Interviewer: A tyrosine sits amid the helical face of this target, a rubrerythrin from Syntrophomonadaceae. Here it is with a three-helix minibinder.

Target: MSSYEVSPQLISKIERIIDHDFEAMSLLAEVSEDIRDPTVRALITDIIGDEYGHVRFFTLLLASVTTIPVKTKMNEEYSVNLEEDNI

Starting binder: DPMPEALYPGLRRKVIEEAESPEELRRWIAELEEHLKYLEIYRKIATSSPEDVDQMIEVVKRVIEEAKAELQ

Predicted structure:
């Protein structure tokens, strides 16, 4: 039986991490616009590309913790993830 | 919008420019397509940052198209 982990607090924490990742990317982009050194700008671009990987991980983590054999009508869109867990 | 203008070159670099083989590029395409599915699901449940999610979706779609073109 898949765990029933529809904790609003857990979902909220993961969403906050994703929001922080987006904010970090936006701030890094703003910083890069004010920096003229092309080496530093390229490094910031690399860091922003790495931040994409963080968003990918946490969206997948959110999918993992919300895949539910117990149906919740409010979260039916998460049921797509049950097929990928194959449990 | 500075986030998509900065994200696109970084993601393109990691996926296309740094790929060392067609197999690596195909793996990236599959990973990006999988993430795109989850981004679209997340977009429906997100309570904040909807514009950022939409912008990331568009960047990911663009990189997928370009990566597929590189395989041709």
């Amino acid at each position: 039986m898949s765990s029933y982990e529809v904790s609003p607090q857990l979902i909220s924490k993961i969403e906050r991490i994703i929001d922080h990742d987006f904010e970090a990317m936006s701030l890094l982009a703003e910083v890069s616009e004010d920096i003229r050194d092309p080496t530093v700008r390229a490094l910031i671009t690399d860091i922003i590309g790495d931040e994409y990987g963080h968003v990918r991980f946490f969206t997948l983590l959110l999918a993992s913790v919300t895949t539910i054999p117990v149906k919740t009508k409010m979260n039916e869109e998460y049921s797509v993830n049950l097929e990928e867990d194959n449990i | 919008d500075p986030m998509p203008e900065a994200l696109y070159p970084g993601l393109r670099r990691k996926v296309i420019e740094e790929a060392e083989s067609p197999e690596e590029l195909r793996r990236w395409i599959a990973e990006l397509e999988e993430h795109l599915k989850y981004l679209e699901i997340y977009r429906k449940i997100a309570t904040s940052s909807p514009e950022d999610v939409d912008q990331m979706i568009e960047v990911v779609k663009r990189v997928i198209e370009e990566a597929k073109a590189e395989l041709q």

How do they meet?

Designer: That tyrosine is the target's Y52, touched by all three binder helices. The target also offers a greasy patch at F22 and M25, and charges including E15, D19, D46 and R56. All structures and binding effects here are computed predictions, not laboratory measurements.

Interviewer: Take L11M, R13Y and E31Y in the binder. Are they worth making?

Designer: Probably not; binding is predicted to fall. Originally L11 rests against the target's Y52, R13 forms a salt bridge with its D46, and E31 grazes its R56. The variant has no reliable placement, so its contacts are unknown and no single change can be blamed.

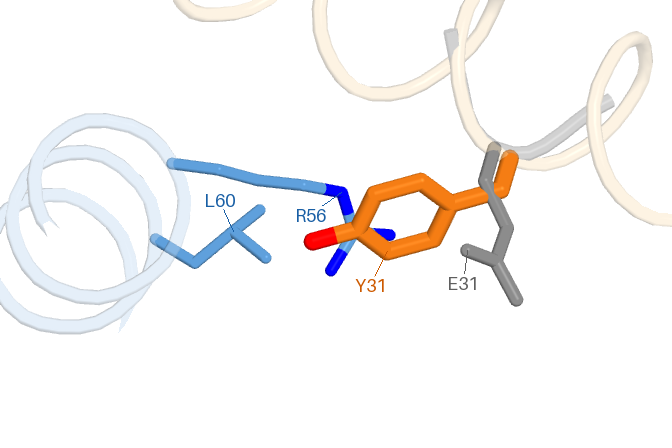
E31Y overlaid on the earlier pose near R56 and L60, with the old side chain gray, the new one orange and target residues blue. Here and below, any dashes link polar atoms that lie close in one sampled model; the text goes by what most predictions agree on, which may be fewer bonds.

Interviewer: Does M3S improve the predicted affinity?

Designer: No, it drops. The binder's M3, in helix 1, lies against the target's F22 and M25. Serine is short and polar, so it probably leaves that patch uncovered, though the modelled complex is too uncertain to confirm this.

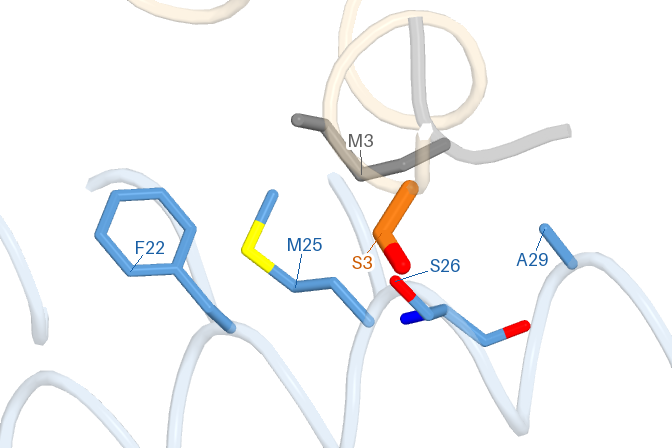
M3S overlaid on the earlier pose, near target F22 and M25.

Interviewer: Do L11I, R13D and L39Y make the binder stick better?

Designer: No, predicted binding is worse, and the placement is doubtful. Aspartate at binder position 13 could repel the target's D46. But L11I also reshapes a contact with target Y52, and L39Y adds bulk where helix 2 only brushes target V55 and T59.

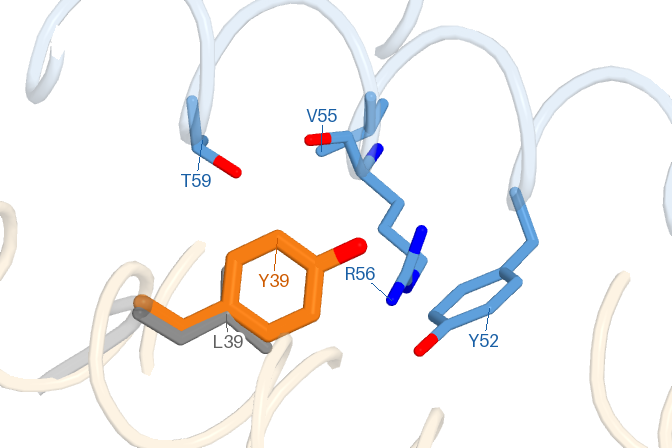
L39Y overlaid on the earlier pose, near target V55 and T59.

Interviewer: With M3Q, D52E and V60I, would it lose grip?

Designer: Yes, its grip is expected to loosen. The binder's M3 and D52 both touch target F22, while its V60 meets target Y52. Glutamine brings a polar tip to a greasy patch, and the other changes add bulk. Without a trustworthy structure, these remain suspects only.

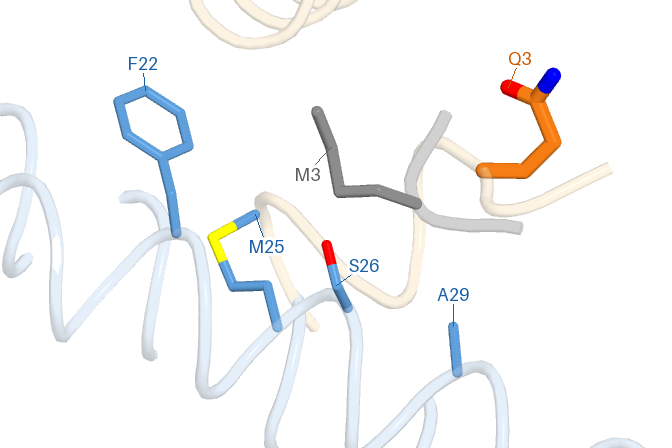
M3Q overlaid on the earlier pose, near target F22 and M25.

Interviewer: Is the A6W variant going to bind worse?

Designer: Yes, worse, by prediction. The binder's small A6 sits against the target's equally small A29. Tryptophan may not fit where the helices approach so closely, although its position is unresolved.

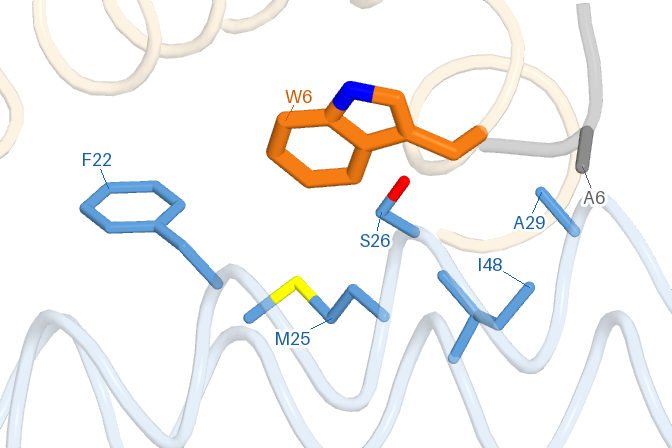
A6W with target M25, S26 and A29.

Interviewer: What about A6K? Is that worthwhile?

Designer: Probably not; weaker binding is predicted, again without a dependable arrangement. Lysine and tryptophan differ chemically, but both are much larger than alanine, which suggests limited room opposite the target's A29.

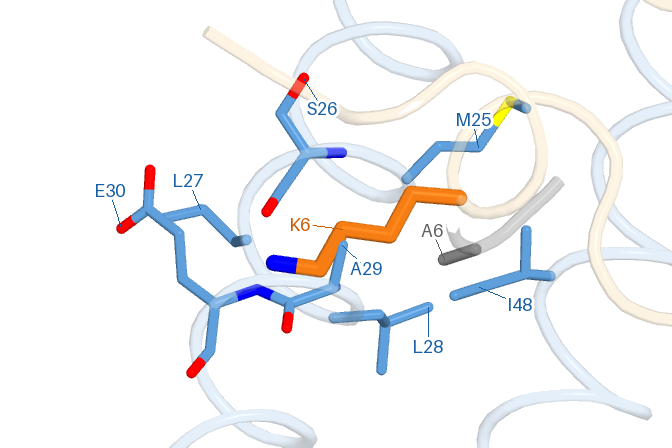
A6K overlaid on the earlier pose, near target A29 and E30.

Interviewer: Does L7Y raise affinity?

Designer: No, computed affinity drops. The binder's L7 makes a hydrophobic contact with the target's I48. A rigid ring with a hydroxyl may suit that spot less well, but the prediction cannot place this variant firmly.

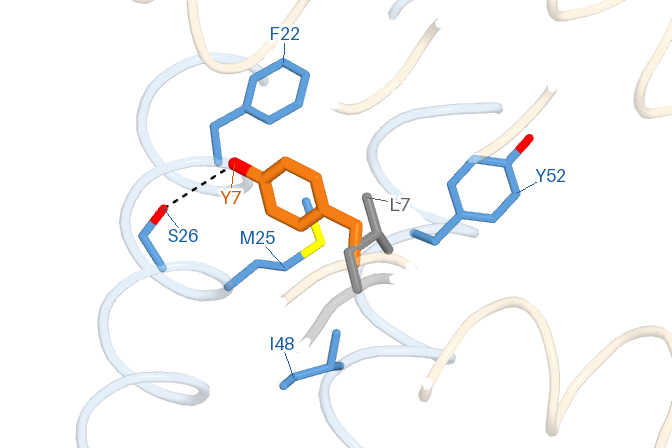
L7Y with target M25, I48 and Y52.

Interviewer: Would M3A, L7P and Y38H help it stick?

Designer: No, modelled binding worsens and the docking is uncertain. Alanine shortens the binder's reach toward target F22 and M25, proline may disrupt helix 1 beside target I48, and histidine offers less surface than tyrosine to target L60 and A63. Any could contribute.

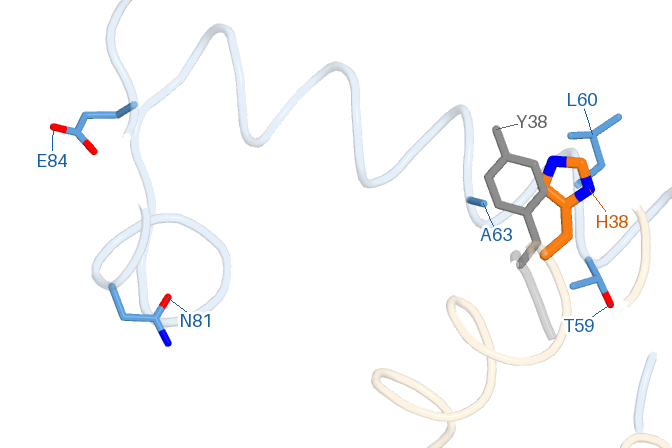
Y38H with target T59, L60 and A63.

Interviewer: Would K44R, I45Y and V60F cost it grip?

Designer: Yes, a looser grip is predicted. The binder's K44 has no lasting target contact, its I45 touches target Y78, and its V60 touches target Y52. The added rings might crowd the interface, but no credible complex emerges to show it.

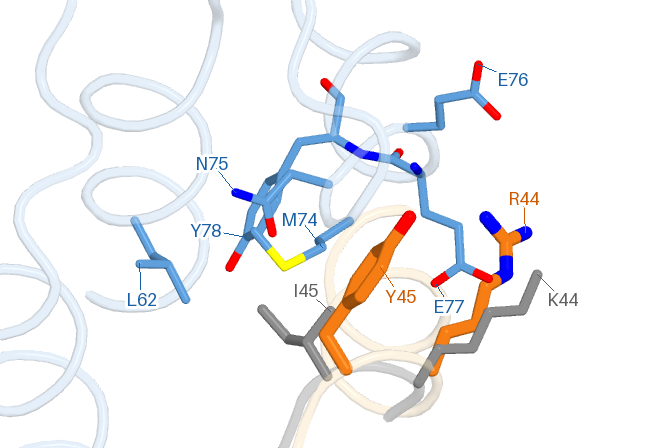
I45Y and K44R overlaid on the earlier pose, near target L62 and Y78.

Interviewer: Does a variant with K14V, H35L and K44A bind worse?

Designer: Yes, worse in the prediction, with no settled placement. The binder's K14 pairs with target D50, and its H35 hydrogen-bonds to target Y52 and T59. Valine and leucine side chains can make neither kind of bond. That may matter, but the changes are not separated.

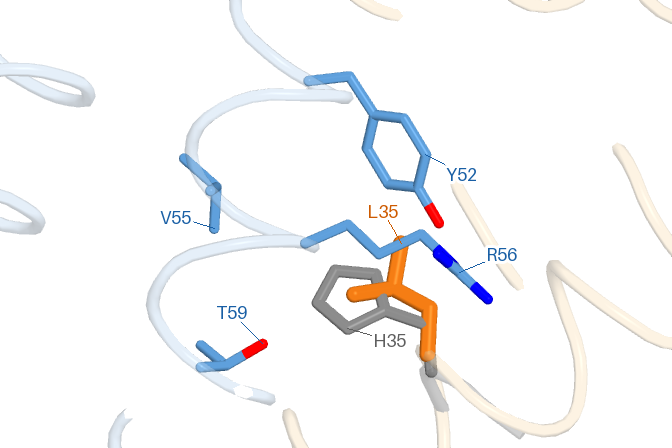
H35L overlaid on the earlier pose, near target Y52, R56 and T59.

Interviewer: Is E34Q worth having?

Designer: Probably not; binding is expected to decline. The binder's E34, in helix 2, forms a salt bridge with target R56. Glutamine keeps the shape but removes the charge. The variant's structure is unreliable, but I infer that negative charge near R56 helps.

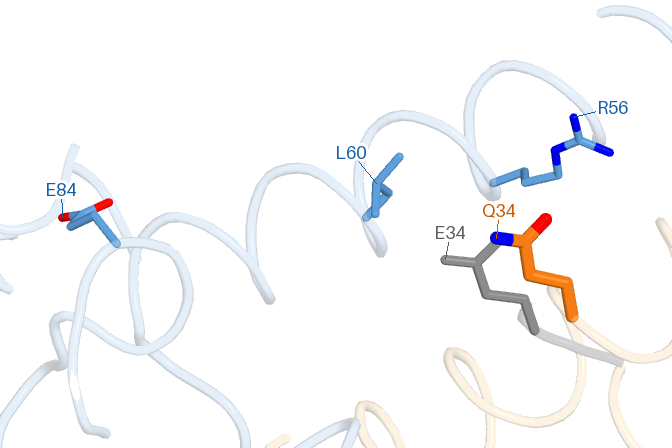
E34Q with target R56 and L60.

Interviewer: Is affinity any higher with L39F?

Designer: No, it is predicted to be lower. The binder's L39 only skims target V55 and T59. Both variants with a ring here fare worse, so space may be tight, though neither yields a convincing complex.

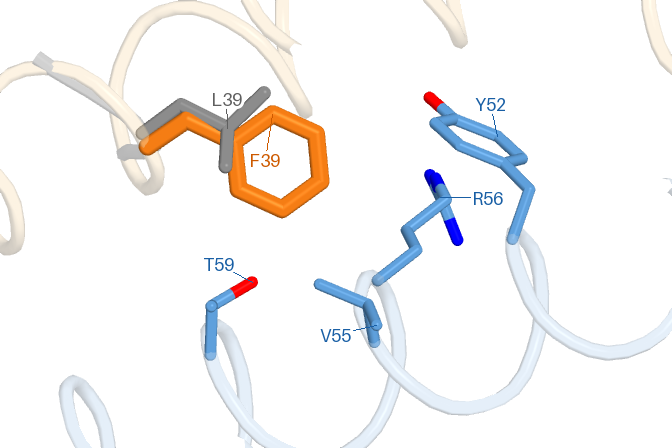
L39F overlaid on the earlier pose, near target V55 and T59.

Interviewer: Does it stick better with L7F, K37N and T47N?

Designer: No, computed binding is worse, with an uncertain fit. The binder's L7 touches target I48, its loop residue T47 hydrogen-bonds to target E15, and its K37 has no regular partner. A ring at position 7 or a disturbed loop could be responsible. None of the changes so far is kept.

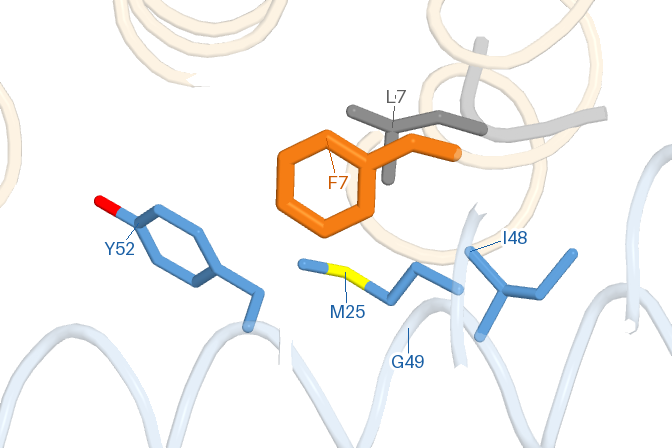
L7F with target I48, G49 and Y52.

Interviewer: Would M3F, G10W and H35D loosen its grip?

Designer: No, its predicted grip tightens greatly. The binder's F3 keeps methionine's contacts with target F22 and M25, now using an aromatic ring. Its W10 lies across target T45 and G49, which glycine hardly reached; G49 has no side chain, plausibly leaving room for the ring. Binder D35 keeps the hydrogen bond to target Y52, gives up contacts with V55 and T59, and gains a salt bridge with R56.

Elsewhere, binder L7 gains contact with target Y52 as L11 loses it, and binder K14 loses target G49 and D50. The credit cannot be divided, and all three changes enter the working design.

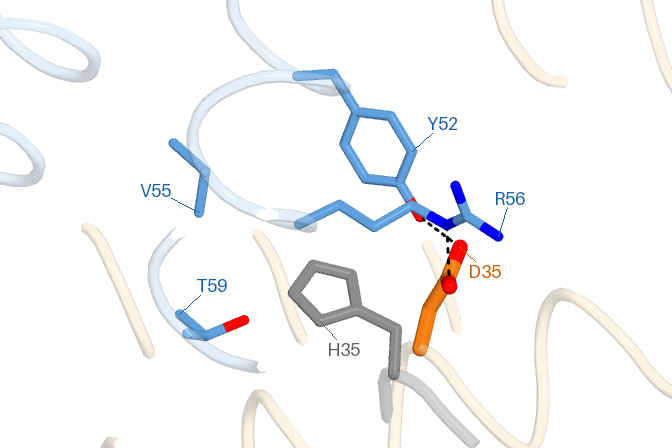
H35D with target Y52, V55, R56 and T59.

Interviewer: On that background, is I45R going to bind worse?

Designer: No, better, according to the prediction. In the working design, I45 near the end of helix 2 touches target L62. Arginine preserves that contact and adds a salt bridge with target E15, so its long stem and charged tip both appear useful. Meanwhile, a hydrogen bond to target D19 passes from binder S49 to binder Y42. I45R is carried forward.

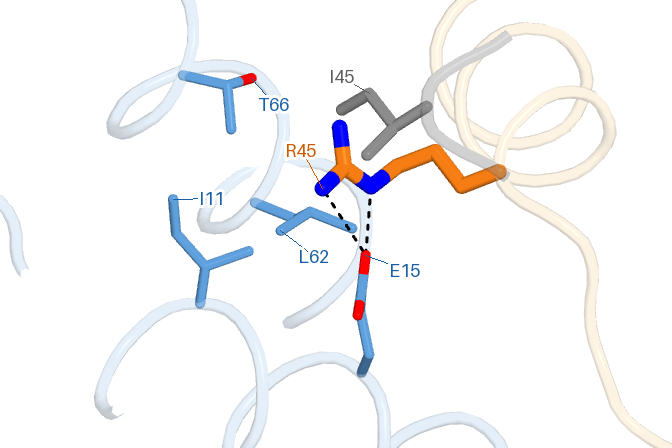
I45R with target E15 and L62.

Interviewer: Are I41N, S49N and D52L worth adding?

Designer: Probably, yes. A gain in binding is predicted. The binder's L52, in helix 3, touches target F22 as aspartate did and also reaches S26; leucine seems a more natural neighbour for that ring. In the binder's loop, N49 hydrogen-bonds to the backbone of target D19, where serine had no stable partner. Binder N41, like isoleucine, only grazes target A63.

Binder A6 and L11 also regain target A29 and Y52 respectively, while L7 leaves target I48. All three changes join the working design, their individual effects unknown.

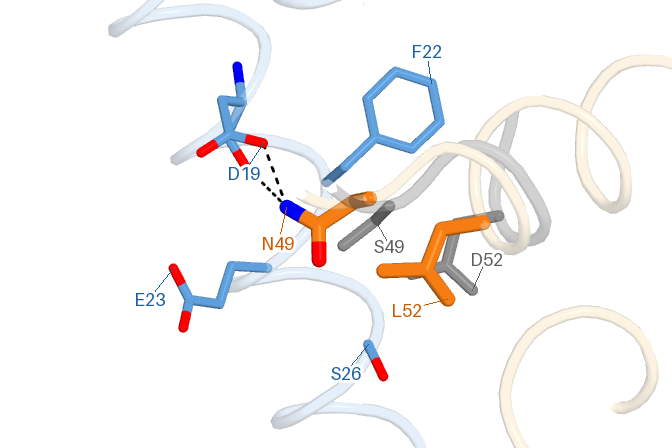
D52L and S49N with target D19, F22 and S26.

Interviewer: Do P2V, L32M and Y42E improve affinity?

Designer: No, predicted affinity drops sharply. The binder's Y42 spans target I18, T59 and L62. Glutamate retains only I18 and puts negative charge near target D19. That looks the likeliest cause, but binder V2 also loses proline's contact with target E30, M32 loses leucine's faint touch on target Y52, and F3 comes away from target F22 and S26. The working design stays.

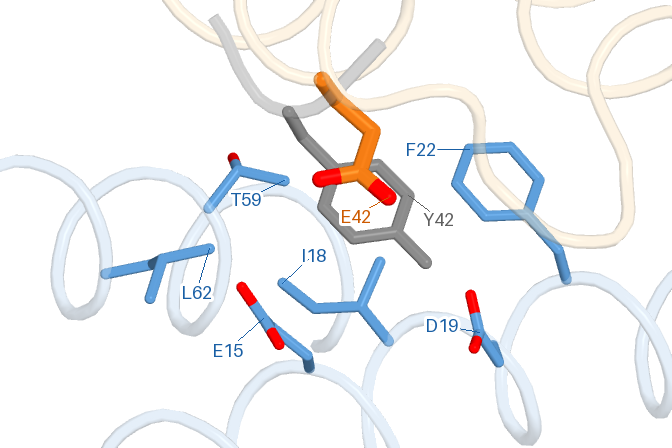
Y42E with target I18, D19, T59 and L62.

Interviewer: Do Y38A, S48R and N49K give a better hold?

Designer: No, binding is modelled as worse. Binder R48 gains a salt bridge with target E23 and leans on D19, which serine scarcely met. However, binder A38 keeps target T59 and L60 but cannot reach A63, and K49 loses the backbone hydrogen bond to target D19. The losses apparently outweigh the new charge pair, and the variant is set aside.

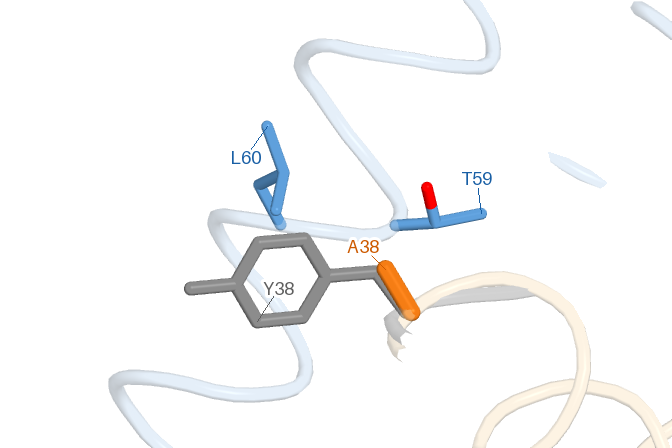
Y38A with target T59 and L60, the old binder overlaid on the new pose.

Interviewer: Would R13K make it lose grip?

Designer: No, its expected grip stays about the same. The binder's R13 forms a salt bridge with target D46, whereas lysine makes no consistent contact. That bridge therefore seems to contribute little in this design. The working design keeps arginine.

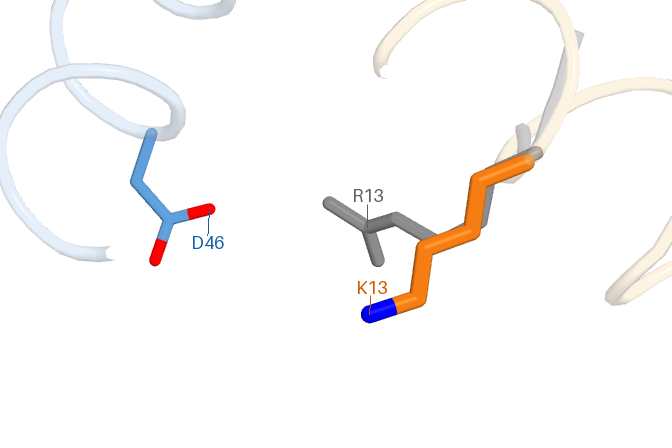
R13K with target D46.

Interviewer: Which design comes out best overall?

Designer: The one carrying M3F, G10W, H35D, I41N, I45R, S49N and D52L. It has a confidently modelled interface and is predicted to bind far better than the start.

Final binder: DPFPEALYPWLRRKVIEEAESPEELRRWIAELEEDLKYLENYRKRATSNPELVDQMIEVVKRVIEEAKAELQ

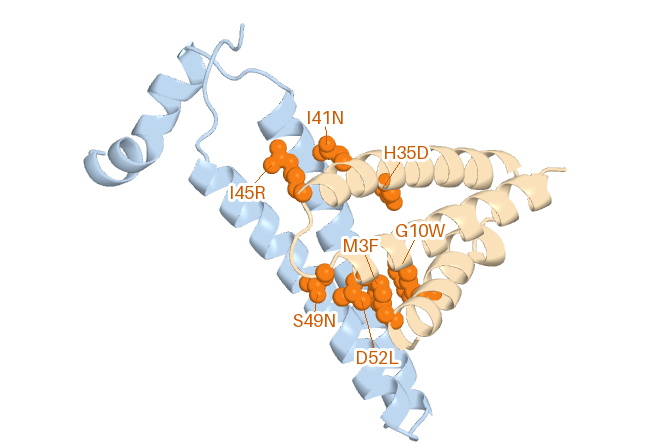
The whole final complex, target pale blue and binder pale orange, with side chains that differ from the start as orange spheres.

Interviewer: So what does this target want from a binder?

Designer: The predictions favor hydrophobic cover for the target's F22 and M25, supplied by binder F3 and M56, with L52 and V53 also against F22. Target Y52 is surrounded by binder L7, W10, L11, M56 and V60, and hydrogen-bonded by D35. Large rings appear to suit binder position 10, over target T45 and G49, and positions 38 and 42, along the target's stretch from T59 to A63.

Around that core, they favor complementary polar groups: binder D35 and E31 against target R56, binder R45 against target E15, and binder N49 at the backbone of target D19. Of the changes kept, only I45R is supported in isolation.

They disfavor large side chains at binder position 6, rings at 7 and 39, serine at 3, and neutralizing E34 in the starting design, although those variants have uncertain structures. Combined changes also argue, more tentatively, against shrinking binder Y38 or replacing Y42 with an acid beside the target's D19.